The target was primosomal replication protein N from Betaproteobacteria, possibly just one domain of it. The site was a patch of beta strands and adjoining loops, and the binder was a nanobody.

Target sequence: MSTNKVDLFATITAKEVLRYSPSGMPVLKFSVEHGSEQMEAKNQRRVMLNLDCVVLGDKAVELDQIEVGQTLSLCGFLMNKGVRSKWPVFNVQGFDKN

Starting nanobody: EVKLVESGGGLVQPGGSLRLSCAASGSDFGYIEDGWYRQTPGKQRDLVADIFVNDLTNYGDSVKGRFTISRDNTKNTVYLQMNSLKPEDTAVYYCYGFDFDLDAYWGQGTQVTVSS

Computed backbone of the complex, before any changes:
């Protein structure tokens, strides 16, 4: 099996309203911004990333209580959004403050 | 436009098995949540099983241990394996998908009848 695991240090830039799926699973969509310095072919490069995220279950309820502007360590996996977009979404499975 | 098409329903004897399939057309990949509900005449729809984007599954109490939900993202298809079927499993079975825009899609349903 190939690995699809992402660890990302990022700041929440926007949150949508906490919603519930037809089966009652809590779902929270939010956006983050990541900035870092990376070495690429001997050159230091500033990297900025804006990324759409979704989190499910108890972690969605927990993250709903965290203010926009907070920085988190996020873990999860990437996939394409549904039929309306081929852009990636970060499916967050866990997070820690700072 | 997303369309959900169910197949695999029918008449089966008690103790038998059926495998339901739900194929999504007009979609390139899966949903936050896919699942199956069933409805008997005069009753509300009951959750049978669901599977989430993180592969978490849930089952209704009356089907735990007998039914198994699975998903093949390469075929954009969700399956419900129904074993040890009982007359009380007789119902119209509806599949659904819940996408990343938080829109729900429902199939038209497939009849499952468990009778001697």
């Amino acid at each position: 099996m190939s690995t699809n695991k992402v660890d990302l240090f990022a700041t929440i830039t926007a949150k949508e309203v906490l919603r519930y799926s037809p089966s009652g699973m809590p779902v929270l969509k939010f956006s983050v911004e990541h900035g870092s310095e990376q070495m690429e072919a001997k050159n230091q490069r500033r990297v900025m990333l804006n990324l759409d995220c979704v989190v499910l279950g108890d972690k969605a309820v927990e993250l709903d209580q965290i203010e926009v502007g907070q920085t988190l360590s996020l873990c999860g996996f990437l996939m394409n959004k549904g039929v309306r977009s081929k852009w990636p979404v970060f499916n967050v499975q866990g997070f820690d403050k700072n | 436009e997303v369309k959900l098409v169910e197949s695999g329903g029918g008449l089966v004897q008690p103790g038998g098995s059926l495998r339901l399939s739900c194929a999504a057309s007009g979609s390139d990949f899966g949903y936050i949540e896919d699942g199956w509900y069933r409805q008997t005449p005069g009753k509300q729809r009951d959750l049978v099983a669901d599977i989430f984007v993180n592969d978490l599954t849930n089952y209704g109490d009356s089907v735990k241990g007998r039914f198994t939900i699975s998903r093949d993202n390469t075929k954009n298809t969700v399956y419900l394996q129904m074993n040890s079927l009982k007359p009380e499993d007789t119902a119209v079975y509806y599949c659904y998908g819940f996408d990343f825009d938080l829109d729900a899609y429902w199939g038209q349903g497939t009849q499952v009848t468990v009778s001697s």

Every structure and outcome here was computed, and nothing was measured. Numbering runs sequentially along each chain, without an antibody scheme.

At the start, the binder's Glu33 and Asp50 hydrogen-bonded to the target's Ser23, its Phe52 lay on the target's Met25 and Leu56, and CDR3 stretched from the target's Pro22 to Val89. Each mutant was compared with the baseline, the best design up to that point.

## Mutant 1

We begin with S27D and F29D in CDR1, plus F98I in CDR3. Ser27 had no lasting contact, Phe29 grazed the target's Lys81 and Gly82, and Phe98 rested on its Ser21 and Pro22.

Adding these to the binder was predicted to make binding weaker. No reliable pose emerged. Losing the ring over the proline may have hurt, but the mutations could not be separated.

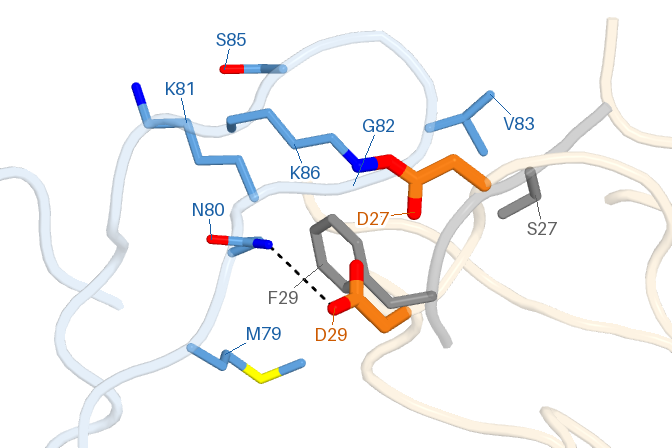
F29D and S27D near the target's Lys81, Gly82 and Ser85, with old side chains gray, new ones orange and target residues blue. Throughout, dashed lines are the polar contacts of just the one model drawn; a bond that most other predictions lack is treated as absent in the text.

## Mutant 2

F100W and L102Y enlarged two CDR3 residues. Phe100 lay against the target's Val54, Met79, Lys81 and Val89, with a backbone hydrogen bond to Lys29. Leu102 touched the target's Arg19 and Lys29.

Basically, the pair pushed predicted binding nowhere. Trp100 traded Met79 for packing on Lys29, and Tyr102 also reached the target's Val27. Both positions apparently had room for larger rings.

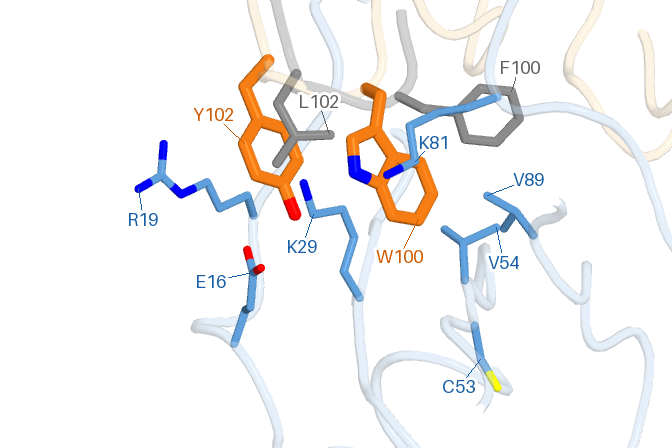
F100W and L102Y with the target's Arg19, Lys29, Val54, Lys81 and Val89.

## Mutant 3

L56K in CDR2 and Y105R in CDR3 introduced positive charges. The binder's Leu56 only brushed the target's Met25, and Tyr105 had no regular partner.

These left the nanobody an equally good binder in the model. Neither new side chain settled on the target, so the charges probably just faced solvent.

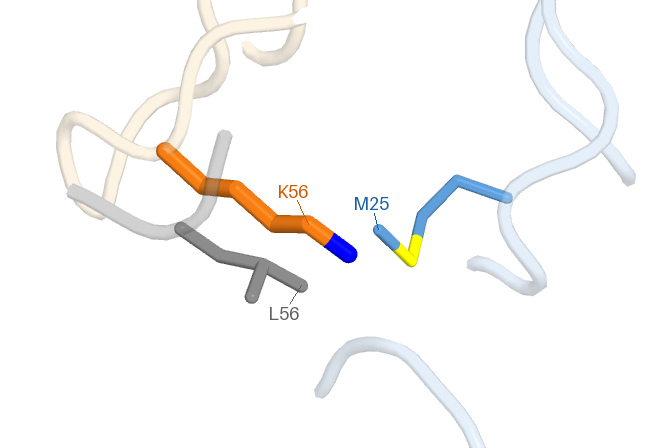
L56K beside the target's Met25.

## Mutant 4

G30S and I32Y in CDR1 came with Y105S. Gly30 skimmed the target's Gly82, Ile32 sat on its Val27 and Leu56, and Tyr105 was free of it.

The predicted affinity class was compromised, and the complex could not be placed with confidence. Tyrosine may have been too bulky for the isoleucine's hydrophobic seat, though that was not tested alone.

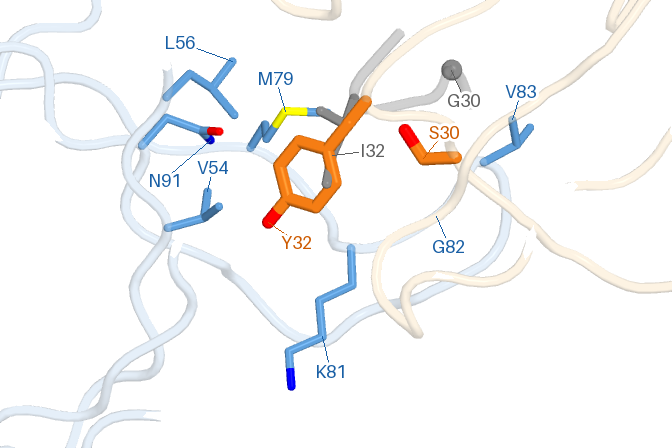
I32Y and G30S near the target's Leu56, Met79 and Gly82.

## Mutant 5

G26I changed a CDR1 residue with no steady contact, while L102P replaced the leucine lying on the target's Arg19 and Lys29.

The model suggested that these left affinity lower than before, and it offered no dependable pose. Removing a glycine and introducing a proline both restrict the backbone, so either loop could have been distorted.

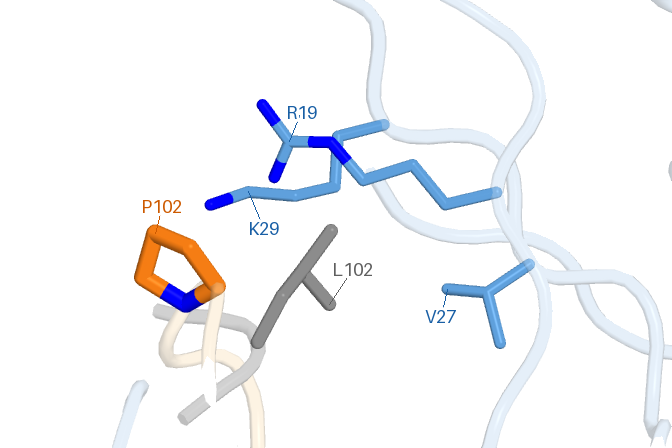
L102P with the target's Arg19, Val27 and Lys29.

## Mutant 6

F29Y and D101Y put tyrosines in CDR1 and CDR3. Phe29 lightly touched the target's Lys81 and Gly82, and Asp101 its Lys29.

Adding the pair was expected to make binding weaker. The pose was uncertain, and the slight original contacts did not explain the loss.

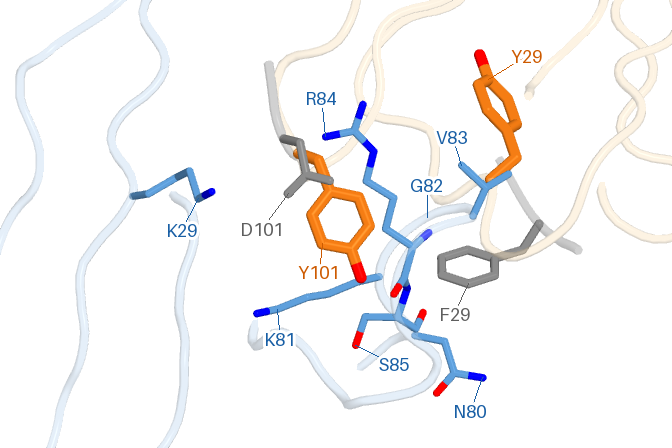
F29Y and D101Y, laid onto the earlier design's pose, near the target's Lys29, Lys81 and Gly82.

## Mutant 7

D50E lengthened the CDR2 acid that hydrogen-bonded to the target's Ser23. L102F put a ring where leucine met the target's Arg19 and Lys29.

Basically, these pushed predicted binding downward, with no trustworthy pose. Hydrogen bonds depend on distance and angle, so glutamate's extra carbon may have spoiled the fit.

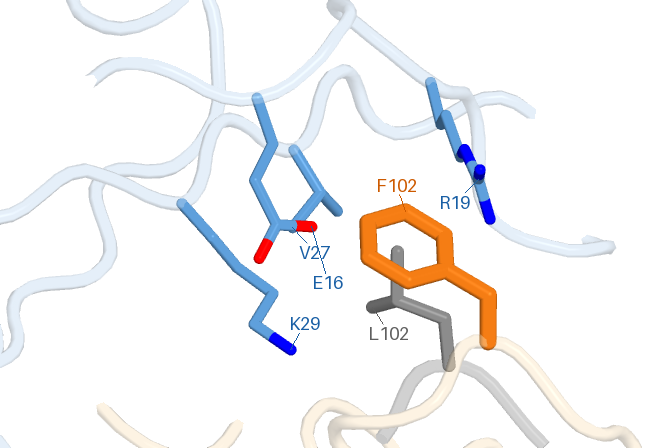
L102F with the target's Glu16, Arg19, Val27 and Lys29.

## Mutant 8

L102F returned, now with G30N and D103S. Leu102 lay on the target's Arg19 and Lys29, Gly30 grazed its Gly82, and Asp103 in CDR3 had no steady contact.

The trio left an equally good binder, by prediction. Phe102 added the target's Val27, Asn30 leaned on its Met79 and Gly82, and Ser103 stayed free. Since Phe102 was tolerated here, D50E became the likelier cause of the previous loss.

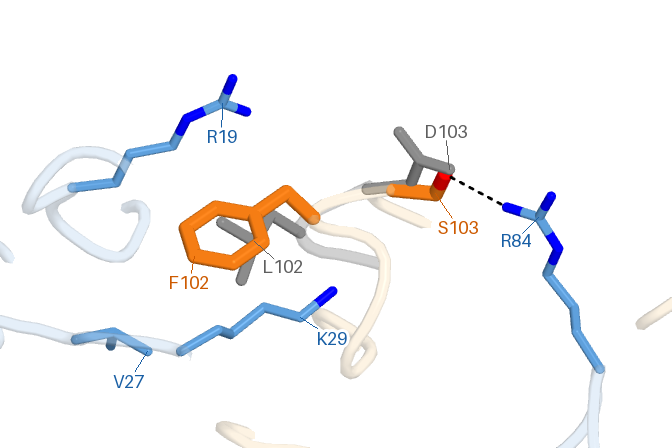
L102F and D103S near the target's Arg19, Val27, Lys29 and Arg84.

## Mutant 9

F98W and L102Y both sat in CDR3. Phe98 covered the target's Ser21 and Pro22, and Leu102 its Arg19 and Lys29.

The predicted affinity class was improved, and both mutations entered the baseline. Trp98 kept the old contacts and extended to the target's Val27, while Tyr102 kept the leucine's partners. The broader indole plausibly buried more surface. L102Y had also been in a neutral mutant, which pointed toward Trp98 without isolating it.

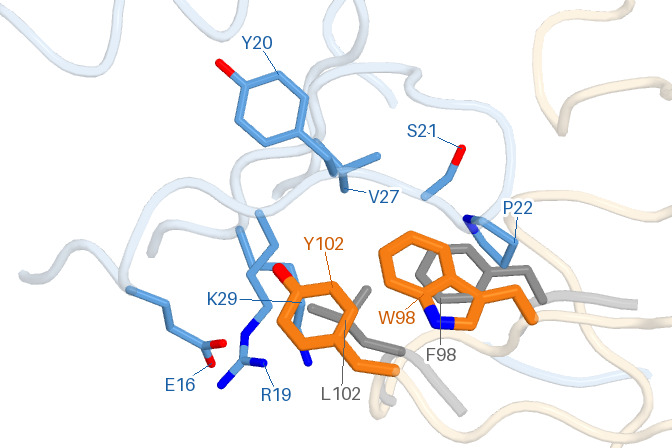
F98W and L102Y with the target's Arg19, Ser21, Pro22, Val27 and Lys29.

## Mutant 10

E33S shortened the CDR1 glutamate that hydrogen-bonded to the target's Ser21 and Ser23. W98I replaced the indole spanning the target's Ser21, Pro22 and Val27.

The model suggested that these left affinity lower than before. Ser33 lost touch with the target, Ile98 kept only Pro22, and the binder's Tyr96 slipped off that proline. Both replacements were probably too short.

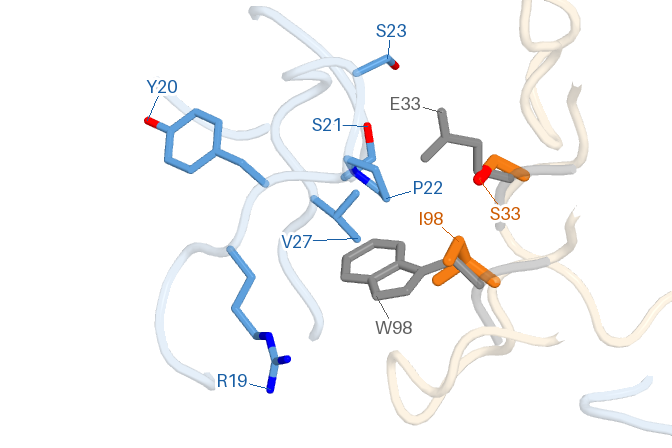
W98I and E33S with the target's Ser21, Pro22, Ser23 and Val27.

## Mutant 11

I32Q and D50N introduced amides. Ile32 rested on the target's Val27, and Asp50 hydrogen-bonded to its Ser23.

Adding them was predicted to make binding far weaker, and no credible pose remained. Glutamine put a polar group on a greasy spot, while asparagine removed a charged hydrogen-bond acceptor. Either could have been responsible.

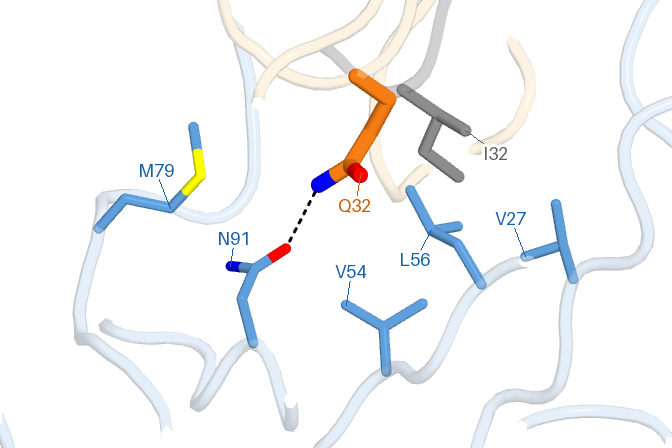
I32Q near the target's Val27, Val54 and Leu56.

## Mutant 12

F29D and Y31F both lay in CDR1. In this baseline, Phe29 had no lasting contact, and Tyr31 leaned on the target's Lys81.

Basically, the pair pushed predicted binding upward, and both were carried forward. Asp29 packed against the target's Lys81 and hydrogen-bonded to its Ser85, while Phe31 lost contact. The binder's Gly30 gained a backbone bond to Lys81, and its Tyr102 a hydrogen bond to the target's Glu16. A small acid seemed to suit this polar, basic loop. F29D had been in the first mutant too, so that loss probably reflected its companions or the background.

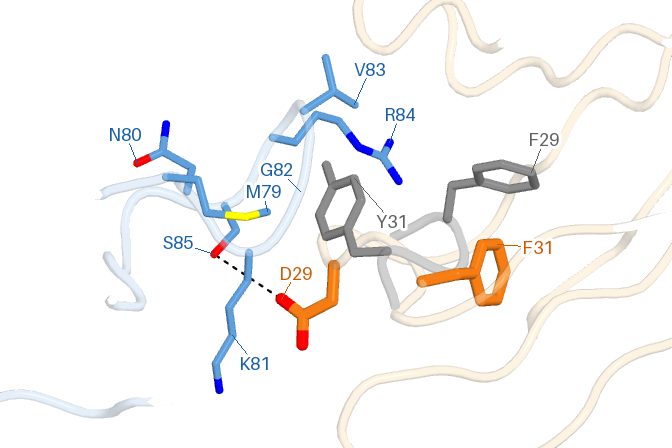
Y31F and F29D beside the target's loop from Lys81 to Ser85.

## Mutant 13

G26K and Y96R brought in positive charges. Gly26 stood clear of the target, while Tyr96 in CDR3 rested on its Pro22.

These left the nanobody a weaker binder in the model. Lys26 found no partner, Arg96 hardly reached Pro22, and the pose shifted. The binder's Asp29 and Gly30 lost contacts with the target's Lys81, and its Glu33 lost the bond to Ser21. Arginine was probably a poor cover for the nonpolar proline ring.

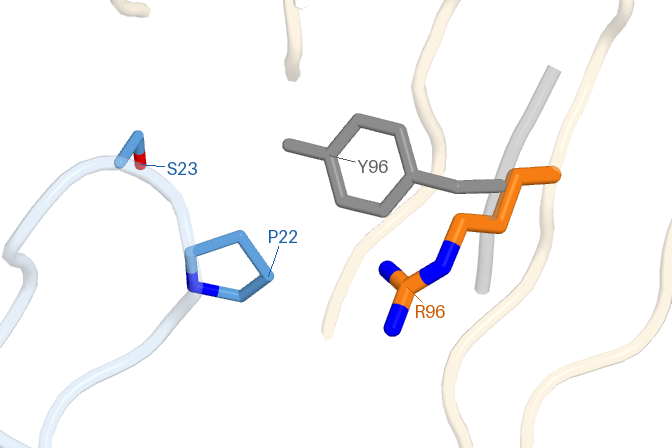
Y96R with the target's Pro22 and Ser23.

## Mutant 14

N58F in CDR2 came with Y96L and F100W. Asn58 had no steady contact, and Tyr96 sat on the target's Pro22. Phe100 touched the target's Lys81 and Val89 and bonded through its backbone to Lys29.

The predicted affinity class was improved, and all three joined the baseline. Phe58 reached the target's Met25, Leu96 kept Pro22, and Trp100 added packing on Lys29 and Val54. The binder's Glu33 and framework Tyr37 bonded to the backbone of the target's Ser23, and the binder's Asp29 bonded to the backbone of Gly82, though Gly30 lost its bond to Lys81. Fuller hydrophobic coverage may have helped, but the credit was shared, and F100W had earlier been in a neutral pair.

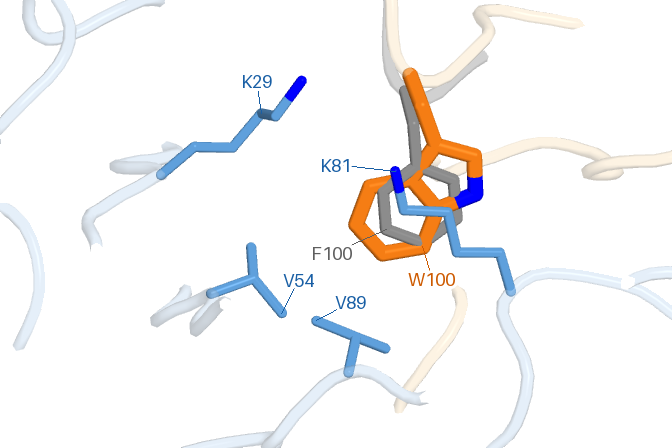
F100W with the target's Lys29, Val54, Lys81 and Val89.

## Mutant 15

D29Y replaced the aspartate that engaged the target's Lys81, Gly82 and Ser85. F52V shrank the CDR2 ring lying on the target's Met25 and Leu56.

The model suggested that these left affinity far lower than before. Tyr29 merely skimmed Gly82, and Val52 scarcely reached the target's Leu56. Losing a polar anchor and a hydrophobic one together probably explained the size of the drop.

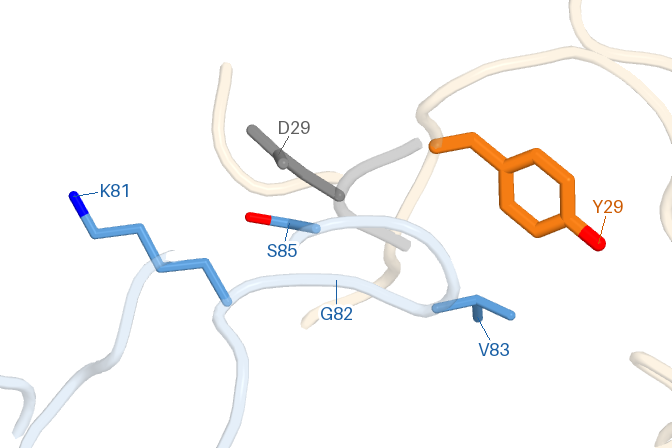
D29Y with the target's Lys81, Gly82, Val83 and Ser85.

## Mutant 16

V53F and L56M in CDR2 accompanied Y102D. Val53 touched the target's Met79, and the binder's Leu56 grazed Met25. Tyr102 lay on the target's Arg19 and Lys29 and hydrogen-bonded to its Glu16.

Adding these was expected to make binding weaker. Yet Phe53 spread onto the target's Val54, Leu56 and Asn91, Met56 met the target's Leu56, and Asp102 formed salt bridges with Arg19 and Lys29. Exposed salt bridges often gain little over hydration, so they may not have repaid the lost ring and Glu16 bond. Phe53 might also have crowded its neighbours.

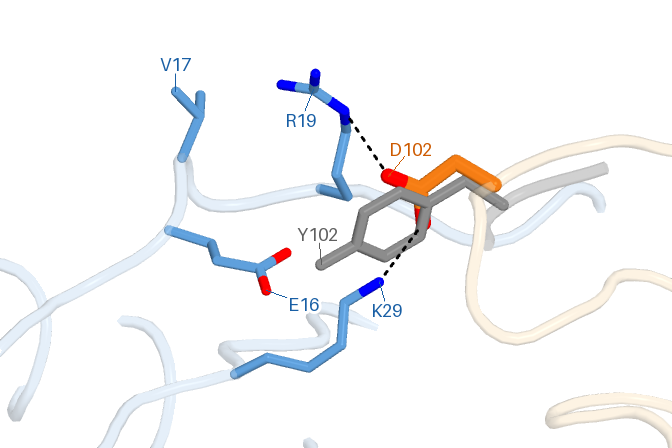
Y102D with the target's Glu16, Arg19 and Lys29.

## Mutant 17

D28P, F58V and L96H touched one CDR each. Asp28 shared a backbone hydrogen bond with the target's Ser85, Phe58 lay on its Met25, and Leu96 on its Pro22.

Basically, the trio pushed predicted binding downward. Pro28 and His96 kept those contacts, but Val58 fell short of Met25, and the binder's Glu33 lost its bond to the Ser23 backbone. Losing the ring on methionine was a plausible cause, as was the more polar histidine.

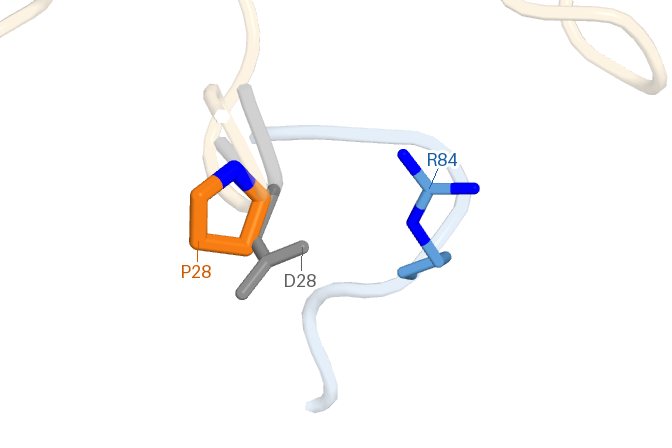
D28P beside the target's Arg84.

## Mutant 18

D50F and N54H both lay in CDR2. Asp50 hydrogen-bonded to the target's Ser23, while Asn54 brushed its Leu56 and Asn91.

The pair left a weaker binder, by prediction. His54 settled on the target's Leu56 and Phe77. Phe50 touched Ser23 but could not hydrogen-bond, and the binder's Tyr37 lost its bond there too. New packing apparently could not replace that polar network.

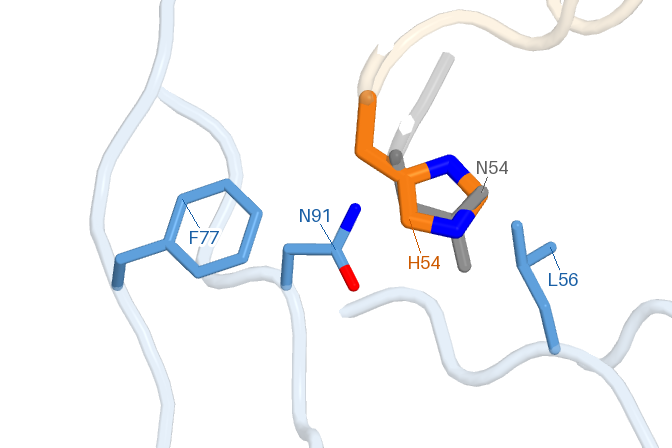
N54H with the target's Leu56, Phe77 and Asn91.

## Mutant 19

W98F, W100F and Y102L restored the starting CDR3 residues at those positions. Trp98 covered the target's Arg19 through Pro22 and Val27, Trp100 its Lys29, Val54, Lys81 and Val89, and Tyr102 its Glu16, Arg19 and Lys29.

The predicted affinity class was severely compromised. Phe98 held only Ser21 and Pro22, Phe100 traded packing on Lys29 for Met79, and Leu102 could not bond to Glu16. The binder's Asp29 also lost its bonds to the target's Gly82 and Ser85. The larger rings seemed, as a group, to steady the whole interface.

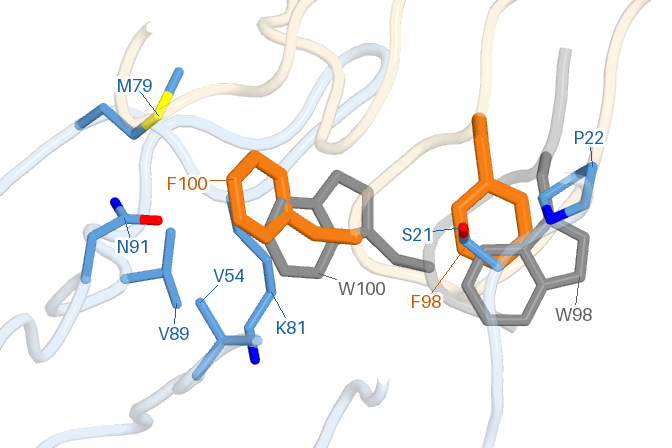
W100F and W98F with the target's Ser21, Pro22, Val54, Met79, Lys81 and Val89.

## The design and its target

The best design was mutant 14, carrying F29D, Y31F, N58F, Y96L, F98W, F100W and L102Y. Its predicted binding was far better than the starting nanobody's, with a confidently modelled interface.

Final sequence: EVKLVESGGGLVQPGGSLRLSCAASGSDDGFIEDGWYRQTPGKQRDLVADIFVNDLTFYGDSVKGRFTISRDNTKNTVYLQMNSLKPEDTAVYYCLGWDWDYDAYWGQGTQVTVSS

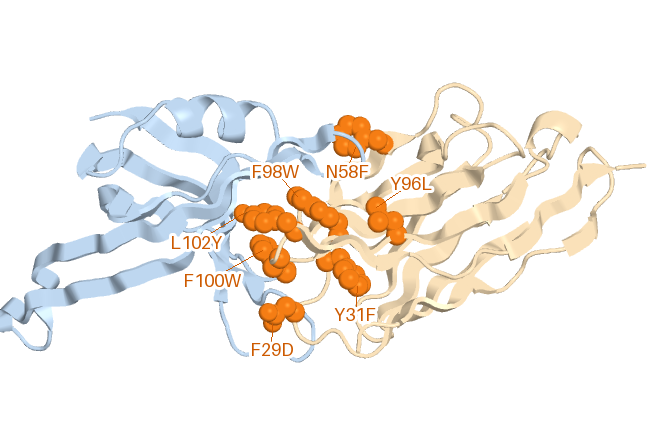
The final complex, with the target pale blue, the binder pale orange and side chains that differ from the start as orange spheres.

So what did this target want? With the caution that mutations always came in groups, the predictions favored large aromatics in CDR3: Trp98 over the target's Arg19 to Pro22 and Val27, Trp100 among its Lys29, Val54, Lys81 and Val89, and Tyr102 across its Arg19 and Lys29, reaching Glu16. They also favored nonpolar partners for its hydrophobic residues, with the binder's Ile32 on Val27, Phe52 and Phe58 on Met25, and Leu96 on Pro22.

On the polar loops, they favored acids of suitable length: the binder's Glu33 and Asp50, helped by Tyr37, around the target's Ser23, and its Asp29 against the target's Lys81 to Ser85.

The predictions argued against replacing Asp50 or Ile32, shrinking the rings at binder positions 52, 58 and 98, putting arginine or histidine at 96, or giving up Tyr102 for salt bridges.